Mutating a minibinder against the N-acyltransferase YncA

The starting design was a helical minibinder of 63 residues, lying across a helix, several strands and the neighbouring loops of its target, the N-acyltransferase YncA from Alphaproteobacteria. All structures and outcomes here were computed, and none was measured.

Target sequence: MTVILRRAEGADAPAIADLHGEIVETSLATFTTDRRPLSTWRELIETERRVLVATAAAEAEATDAAEAFLGFAAISGFRSGPGYAQTGELSIYLTKAAQGCGTGRKLLAELENLARDEGLHVLVAAISSANPAAEAFHTACGYRVVGRLPEVGLKWGRWLDLVLMQKNLRERGTA

Starting binder: SEADDAVARLLDENPDLSGQKRRAIMLGTRADQRKALKELQAKLGGRFTLKQIFPAALKYFQR

Structure prediction before any mutation:
């Protein structure tokens, strides 16, 4: 199976919505409890153009036929206002089948390349305290914890901390 | 494979081409990818199919 990384298109919206919605409905990795509608995902993919997908394909086929969806990653605005325009917030979601295979690292690396092409200076990851695997993953990818907001999330009766991690996408040369 | 080696050699020897094709193949849509692969195919003298070139290019750019 060949892993394909590419820009998301409107046709990817059902798979993206299903993966994100399942995580929202079944885990404490997100603080929201409501699925985002499919039409909202399609509009976001087509207008923001900051969504990448990972898929797997048999070597004989490089088209959407027989491709298995592995996950997606996206950049959104960190905060409104022109002073924040050089900072993005990332999200990354993988199917269970795609975890532990290096796919996440590759997808995040390409998301960072997209961010660099758009002139972003910093990416921020906001991680649920209930998801220590995500914190470990981002640490391995060069993100560092810059803050912890205790008990700012509440889901299914549980208080959750928000762990903020960031990476500077452009570094000066070594001193 | 032969396609892996041929693609890698072409891209190593042509840095500007490599940069352009990386952007199209790794960050582009499927249409962008297909156009870039056809251009690589032509530069390789038509020796390989797109199904051979695509995995080779992905291996090269994901290294």
């Amino acid at each position: 199976m060949t892993v394909i990384l590419r820009r998301a298109e409107g046709a990817d919206a059902p798979a993206i919505a299903d993966l994100h919605g399942e995580i929202v409905e079944t885990s404490l990795a997100t603080f929201t409890t409501d699925r985002r509608p499919l039409s909202t995902w399609r509009e976001l993919i087509e207008t923001e153009r900051r969504v990448l997908v990972a898929t797997a394909a048999a070597e004989a086929e490089a088209t959407d036929a027989a491709e298995a969806f592995l996950g997606f990653a996206a950049i959104s605005g960190f905060r409104s206002g022109p002073g924040y325009a050089q900072t993005g917030e990332l999200s990354i979601y993988l199917t269970k089948a795609a975890q532990g295979c290096g796919t996440g690292r590759k997808l995040l690396a390409e998301l960072e390349n997209l961010a660099r092409d758009e002139g972003l200076h910093v990416l921020v990851a906001a991680i649920s305290s209930a998801n220590p695997a995500a914190e470990a993953f981002h640490t391995a990818c060069g993100y560092r914890v810059v803050g912890r907001l205790p008990e700012v999330g509440l889901k299914w009766g549980r208080w959750l901390d928000l762990v903020l991690m960031q990476k500077n996408l452009r570094e000066r040369g070594t001193a | 494979s032969e396609a892996d080696d041929a693609v890698a050699r072409l891209l190593d020897e042509n840095p500007d081409l490599s940069g352009q094709k990386r952007r199209a193949i790794m960050l582009g849509t499927r249409a962008d990818q297909r156009k870039a692969l056809k251009e690589l195919q032509a530069k390789l003298g038509g020796r390989f199919t797109l199904k051979q070139i695509f995995p080779a290019a992905l291996k090269y750019f994901q290294r």

On the binder's second helix, Arg22 and Arg23 formed salt bridges with the target's Glu110 and Asp117, respectively. The following loop and third helix ran along target residues Leu5 to Glu9, while the fourth helix set Phe54 against the target's Ile4. Each step began from the best design so far, which we will call the parent.

Step 1. We begin with R22K, I25V and M26I together. The binder's Arg22 had paired with target Glu110, Ile25 had grazed target Leu5, and Met26 had rested against both. Swapping in these mutations gave a far weaker predicted binder, and the parent stayed. The variant could not be placed reliably on the target, and no single mutation could be blamed.

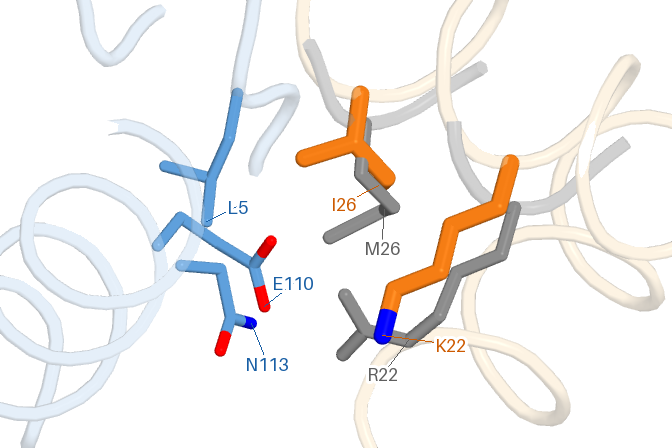
M26I and R22K near target Leu5, Glu110 and Asn113, with old side chains gray, new ones orange and target residues blue. Each close-up shows one of several predicted models, with close polar atoms joined by dashes; the description keeps to bonds found in a majority of the models.

Step 2. Next came L27Q, in the second helix. Leu27 had lain against the target's Leu52, Glu110, Asn113 and Leu114, its backbone hydrogen-bonded to Arg7. Predicted binding was greatly enhanced, and this variant became the parent. Gln27 stayed against Glu110 and Leu114 and formed a hydrogen bond to Glu110. An amide probably suited this partly acidic patch better than a hydrocarbon did.

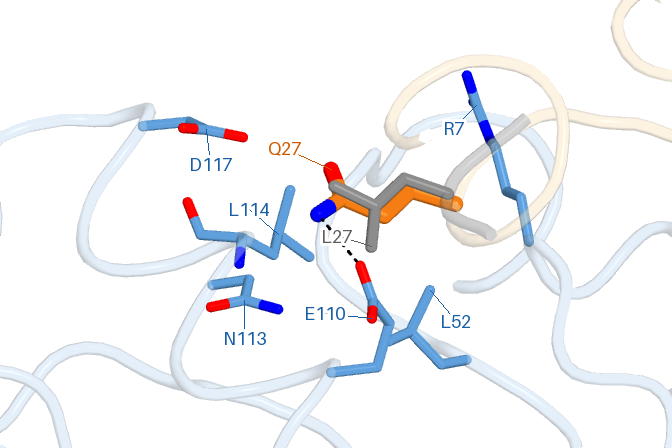
L27Q among target Arg7, Leu52, Glu110, Asn113, Leu114 and Asp117.

Step 3. M26F put an aromatic ring where the binder's methionine had touched target Leu5 and Glu110. Engagement with the target was predicted to fade, so the parent was retained. Phe26 kept both contacts and added a backbone-to-backbone hydrogen bond with target Arg6. Those contacts did not explain the loss, though a bulky nonpolar ring may have sat poorly beside Glu110.

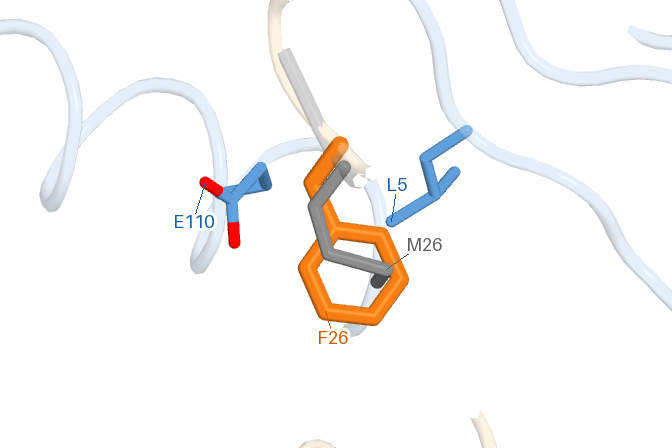
M26F beside target Leu5 and Glu110.

Step 4. In the third helix, R34L replaced an arginine that had only brushed the target's Thr63 and Asp64. The direction of predicted binding was downward, and the mutation was dropped. Leu34 found no lasting contact. Perhaps a positive charge near Asp64 had helped even without a close pairing.

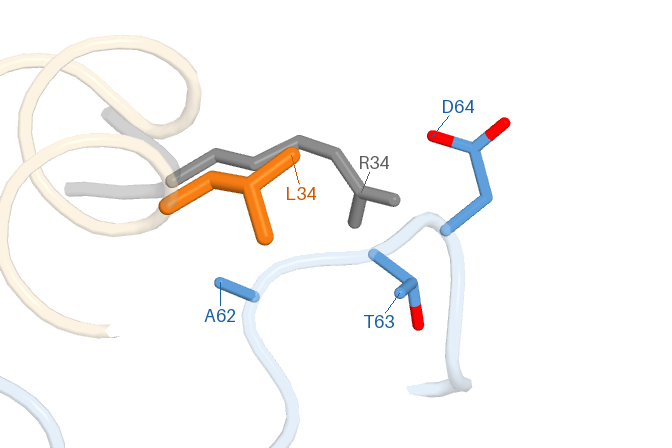
R34L near target Ala62, Thr63 and Asp64.

Step 5. R34S, L37D and K51F all faced that same target loop. Arg34 had skimmed its Thr63 and Asp64, Leu37 had just reached Thr63, and Lys51, in the binder's fourth helix, had leaned on Glu61 and Ala62. In the prediction, the variant looked like a far worse binder than the parent, and it was discarded. No dependable bound arrangement emerged. Removing positive charges and adding a negative one beside an acidic loop may have hurt, but the effects could not be separated.

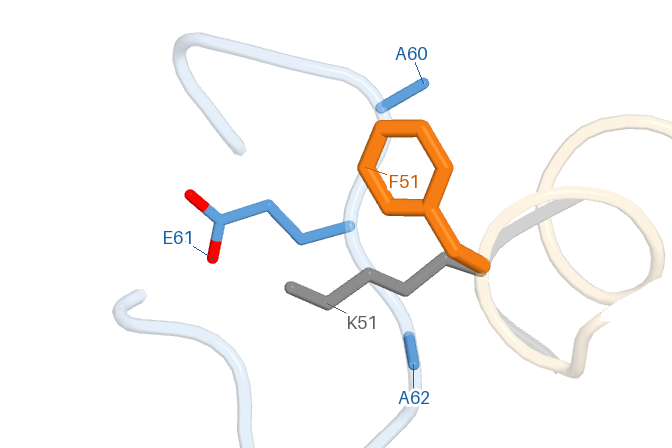
K51F, laid onto the parent's pose, with target Ala60, Glu61 and Ala62.

Step 6. Back in the second helix, R23F replaced an arginine that had rested against target Asp117. In silico, affinity fell, and Arg23 stayed. Phe23 made only glancing contact with Asp117, which presumably favored a flexible, positive neighbour over an uncharged ring.

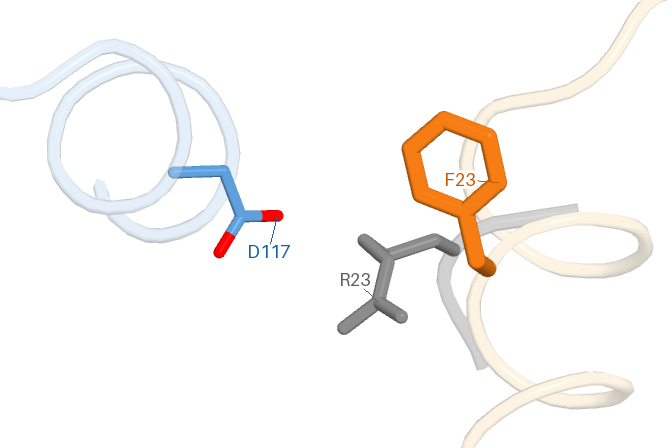
R23F beside target Asp117.

Step 7. M26N put a short amide in place of the methionine lying against target Leu5 and Glu110. The swap left a stronger predicted binder, which became the parent. Asn26 hydrogen-bonded to Glu110 and, backbone to backbone, to target Arg6. Elsewhere on the binder, Gln27 gained a hydrogen bond to target Asp117, while Thr29 lost contact with target Arg7. Recall that Phe26 had made the same backbone bond, so the new bonds to the acidic residues were the likelier source of the gain.

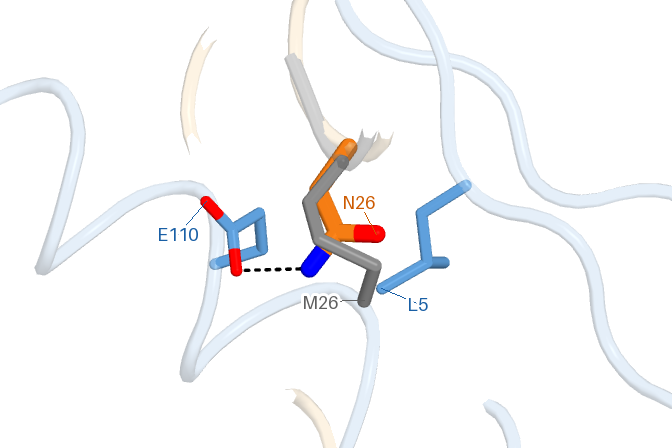
M26N beside target Leu5 and Glu110.

Step 8. Here the mutation was P55M, at a fourth-helix proline with no persistent target contact. Predicted binding was essentially unaffected, and the parent stood. Met55 just reached the target's Thr2 and Ala57, apparently too lightly to matter.

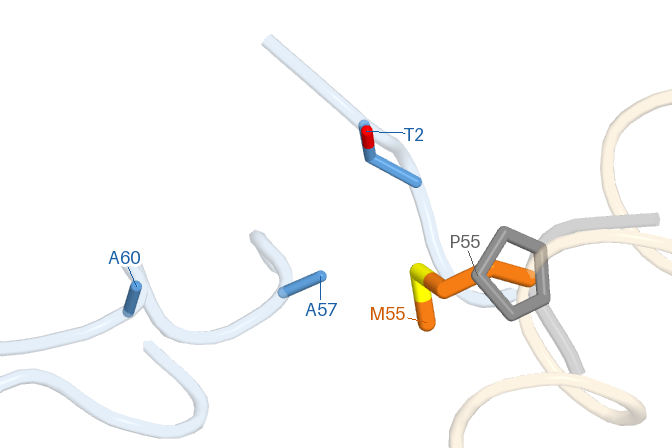
P55M near target Thr2, Ala57 and Ala60.

Step 9. P55M returned alongside A24G and Q62N. Neither Pro55 nor the second helix's Ala24 had held a target contact, while Gln62, in the binder's tail, had hydrogen-bonded to the backbone of target Val3. Engagement was predicted to intensify, and all three mutations were carried forward. Gly24 still had no regular partner, Met55 settled against target Thr2, and Asn62 traded the hydrogen bond for light contact with target Val3, Leu5 and Lys106. The binder's Thr29 also regained target Arg7. Since P55M alone had been neutral, the gain probably required at least one of its companions.

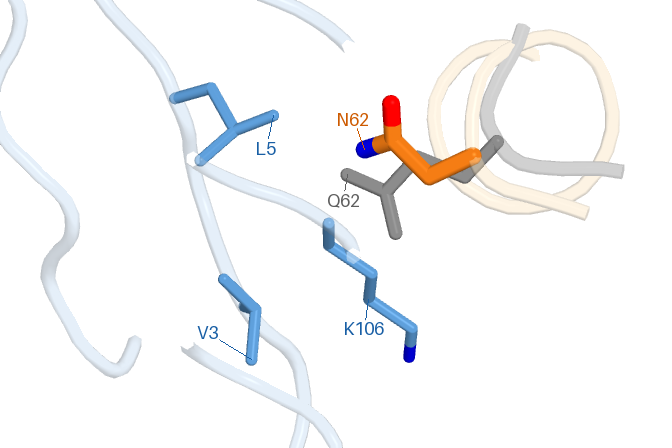
Q62N near target Val3, Leu5 and Lys106.

Step 10. Q27Y replaced the glutamine that had hydrogen-bonded to the target's Glu110 and Asp117 and touched Leu114. Predicted binding went steeply downward, and the parent was kept. The variant had no trustworthy placement on the target. Tyrosine was plausibly too large for the site and unable to reproduce the amide's bonds.

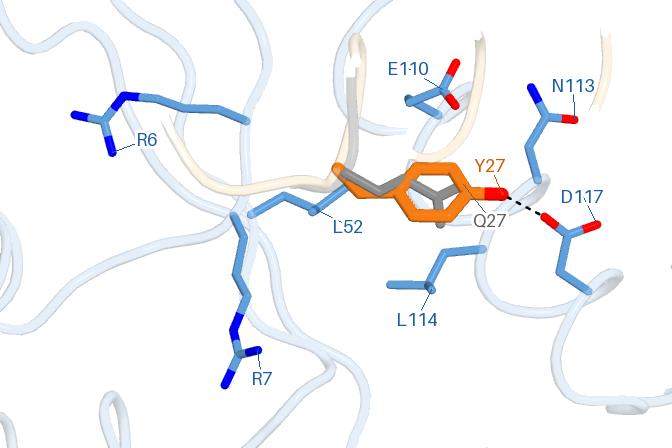
Q27Y with target Arg6, Arg7, Leu52, Glu110, Asn113, Leu114 and Asp117.

Step 11. Q27H put a smaller ring in place of that same glutamine linking target Glu110 and Asp117. As modelled, it looked like a much worse binder than the parent, and Gln27 remained. His27 nestled against the target's Leu52, Glu110, Asn113 and Leu114 and hydrogen-bonded to Glu110's side chain and backbone, but not to Asp117. Glutamine's reach and flexibility seemed to matter more than broad contact.

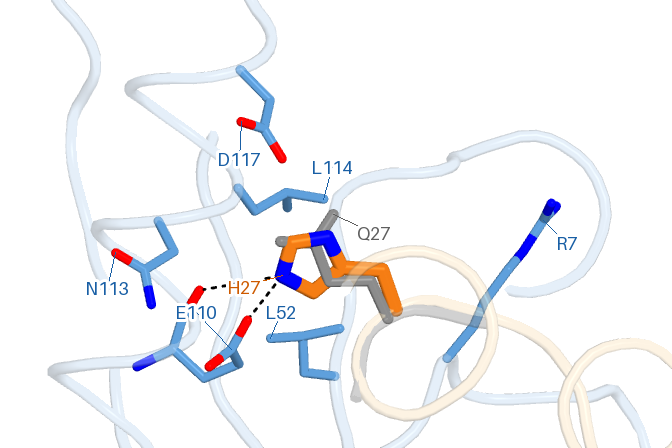
Q27H among target Arg7, Leu52, Glu110, Asn113, Leu114 and Asp117.

Step 12. F54Y added a hydroxyl to the fourth-helix ring that had sat against the target's Ile4, Ala62 and Thr63. Computed affinity dropped, and the mutation was set aside. Tyr54 kept Ile4 and Thr63 but lost Ala62, suggesting that the hydroxyl shifted the ring in a snug, largely nonpolar spot.

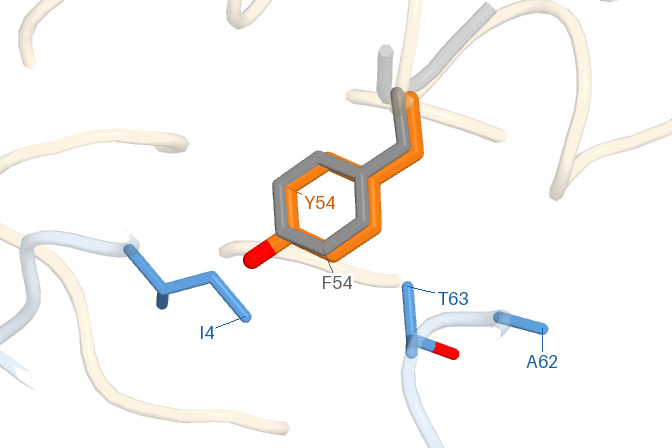
F54Y beside target Ile4, Ala62 and Thr63.

Step 13. One helical turn along, L58I changed a leucine that had touched target Ile4. The swap left an about equally good predicted binder, so the parent stayed. Ile58 touched target Thr2 instead, and the binder's Arg22 lost its contact with target Asn113 and its salt bridge to Asp117. One edge contact may have substituted for another, though it was unclear why the losses at Arg22 cost so little.

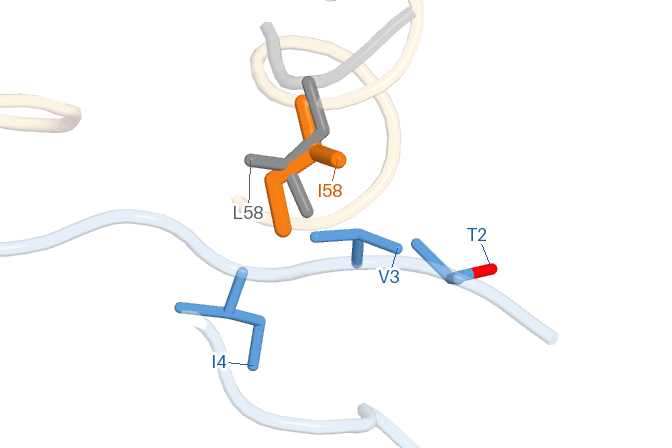
L58I near target Thr2, Val3 and Ile4.

Step 14. R23K, Q33E and M55W came together. Arg23 had lain against target Asp117 and Met55 against target Thr2, while Gln33, in the third helix, had hydrogen-bonded to the backbone of target Leu5 and touched Arg6. Predicted engagement faded sharply, and none was kept. No credible complex was found. Glutamate cannot donate a hydrogen bond as glutamine does, which may have contributed, but the other mutations remained suspects.

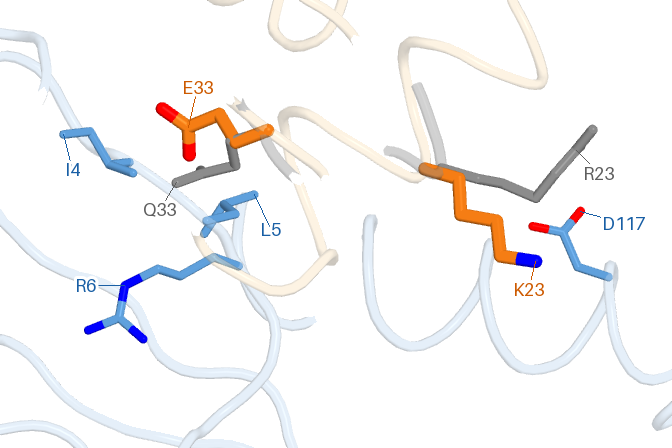
Q33E and R23K, laid onto the parent's pose, with target Ile4, Leu5, Arg6 and Asp117.

Step 15. R22L replaced the second-helix arginine that had formed salt bridges with the target's Glu110 and Asp117 and touched Asn113. The predicted direction for binding was sharply downward, and the parent held. The variant's position on the target was uncertain. Leucine could form neither salt bridge, so Arg22 had probably served as a charged anchor.

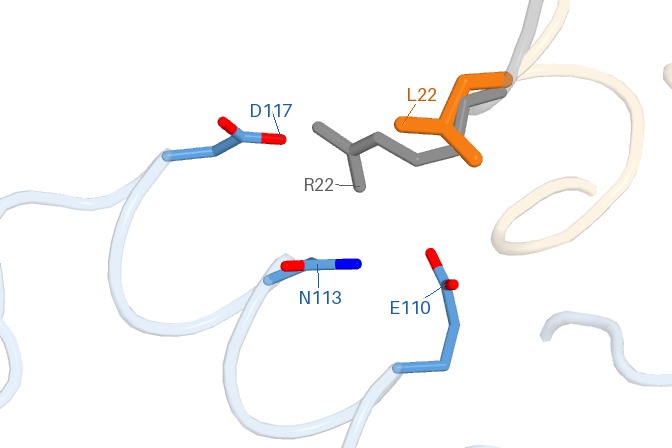
R22L with target Glu110, Asn113 and Asp117.

Step 16. This step combined Q33D, L50S and F54I. Gln33 had engaged the target's Leu5 backbone and Arg6, Leu50 in the fourth helix had lacked a consistent target partner, and Phe54 had covered target Ile4, Ala62 and Thr63. Predicted binding moved far downward, leaving the parent in place. No reliable binding arrangement appeared. Losing the amide, losing the ring or loosening the binder's own fold could each have contributed.

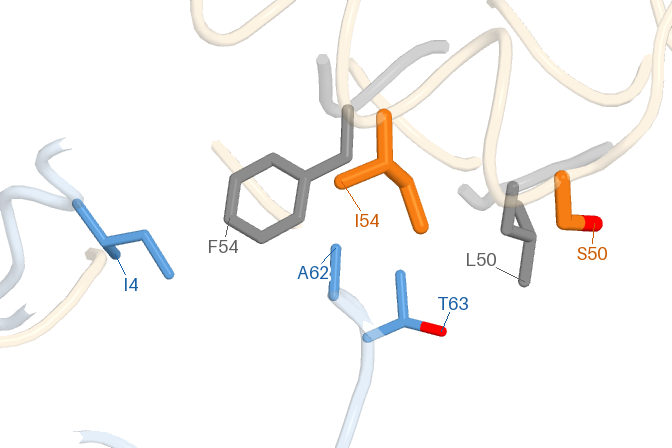
F54I and L50S, laid onto the parent's pose, with target Ile4, Ala62 and Thr63.

The best design was the one from step 9, carrying A24G, M26N, L27Q, P55M and Q62N. It was predicted to bind far better than the start, through a confidently modelled interface.

Final binder: SEADDAVARLLDENPDLSGQKRRGINQGTRADQRKALKELQAKLGGRFTLKQIFMAALKYFNR

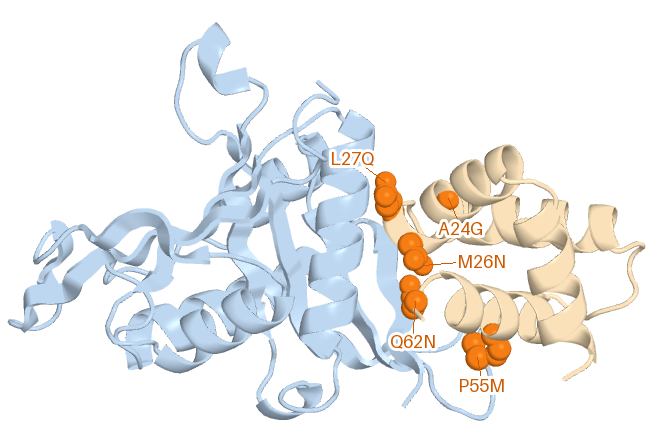
The whole final complex, with the target pale blue, the binder pale orange and side chains that differ from the start as orange spheres.

So what did this target want? At its acidic Glu110 and Asp117, the predictions favored arginines at binder positions 22 and 23, a short amide at 26 and glutamine at 27. Along the target's Leu5 to Glu9, the favored design made hydrogen bonds through the backbones of Asn26, Gly28 and Arg30 and the side chain of Gln33, though their separate worth was untested. The predictions also favored arginine at 34, near target Asp64, and phenylalanine at 54, against target Ile4, while 55 and 58 allowed some latitude. They argued against rings at 26 or 27, a hydroxyl on the ring at 54, and nonpolar replacements for the arginines at 22, 23 and 34.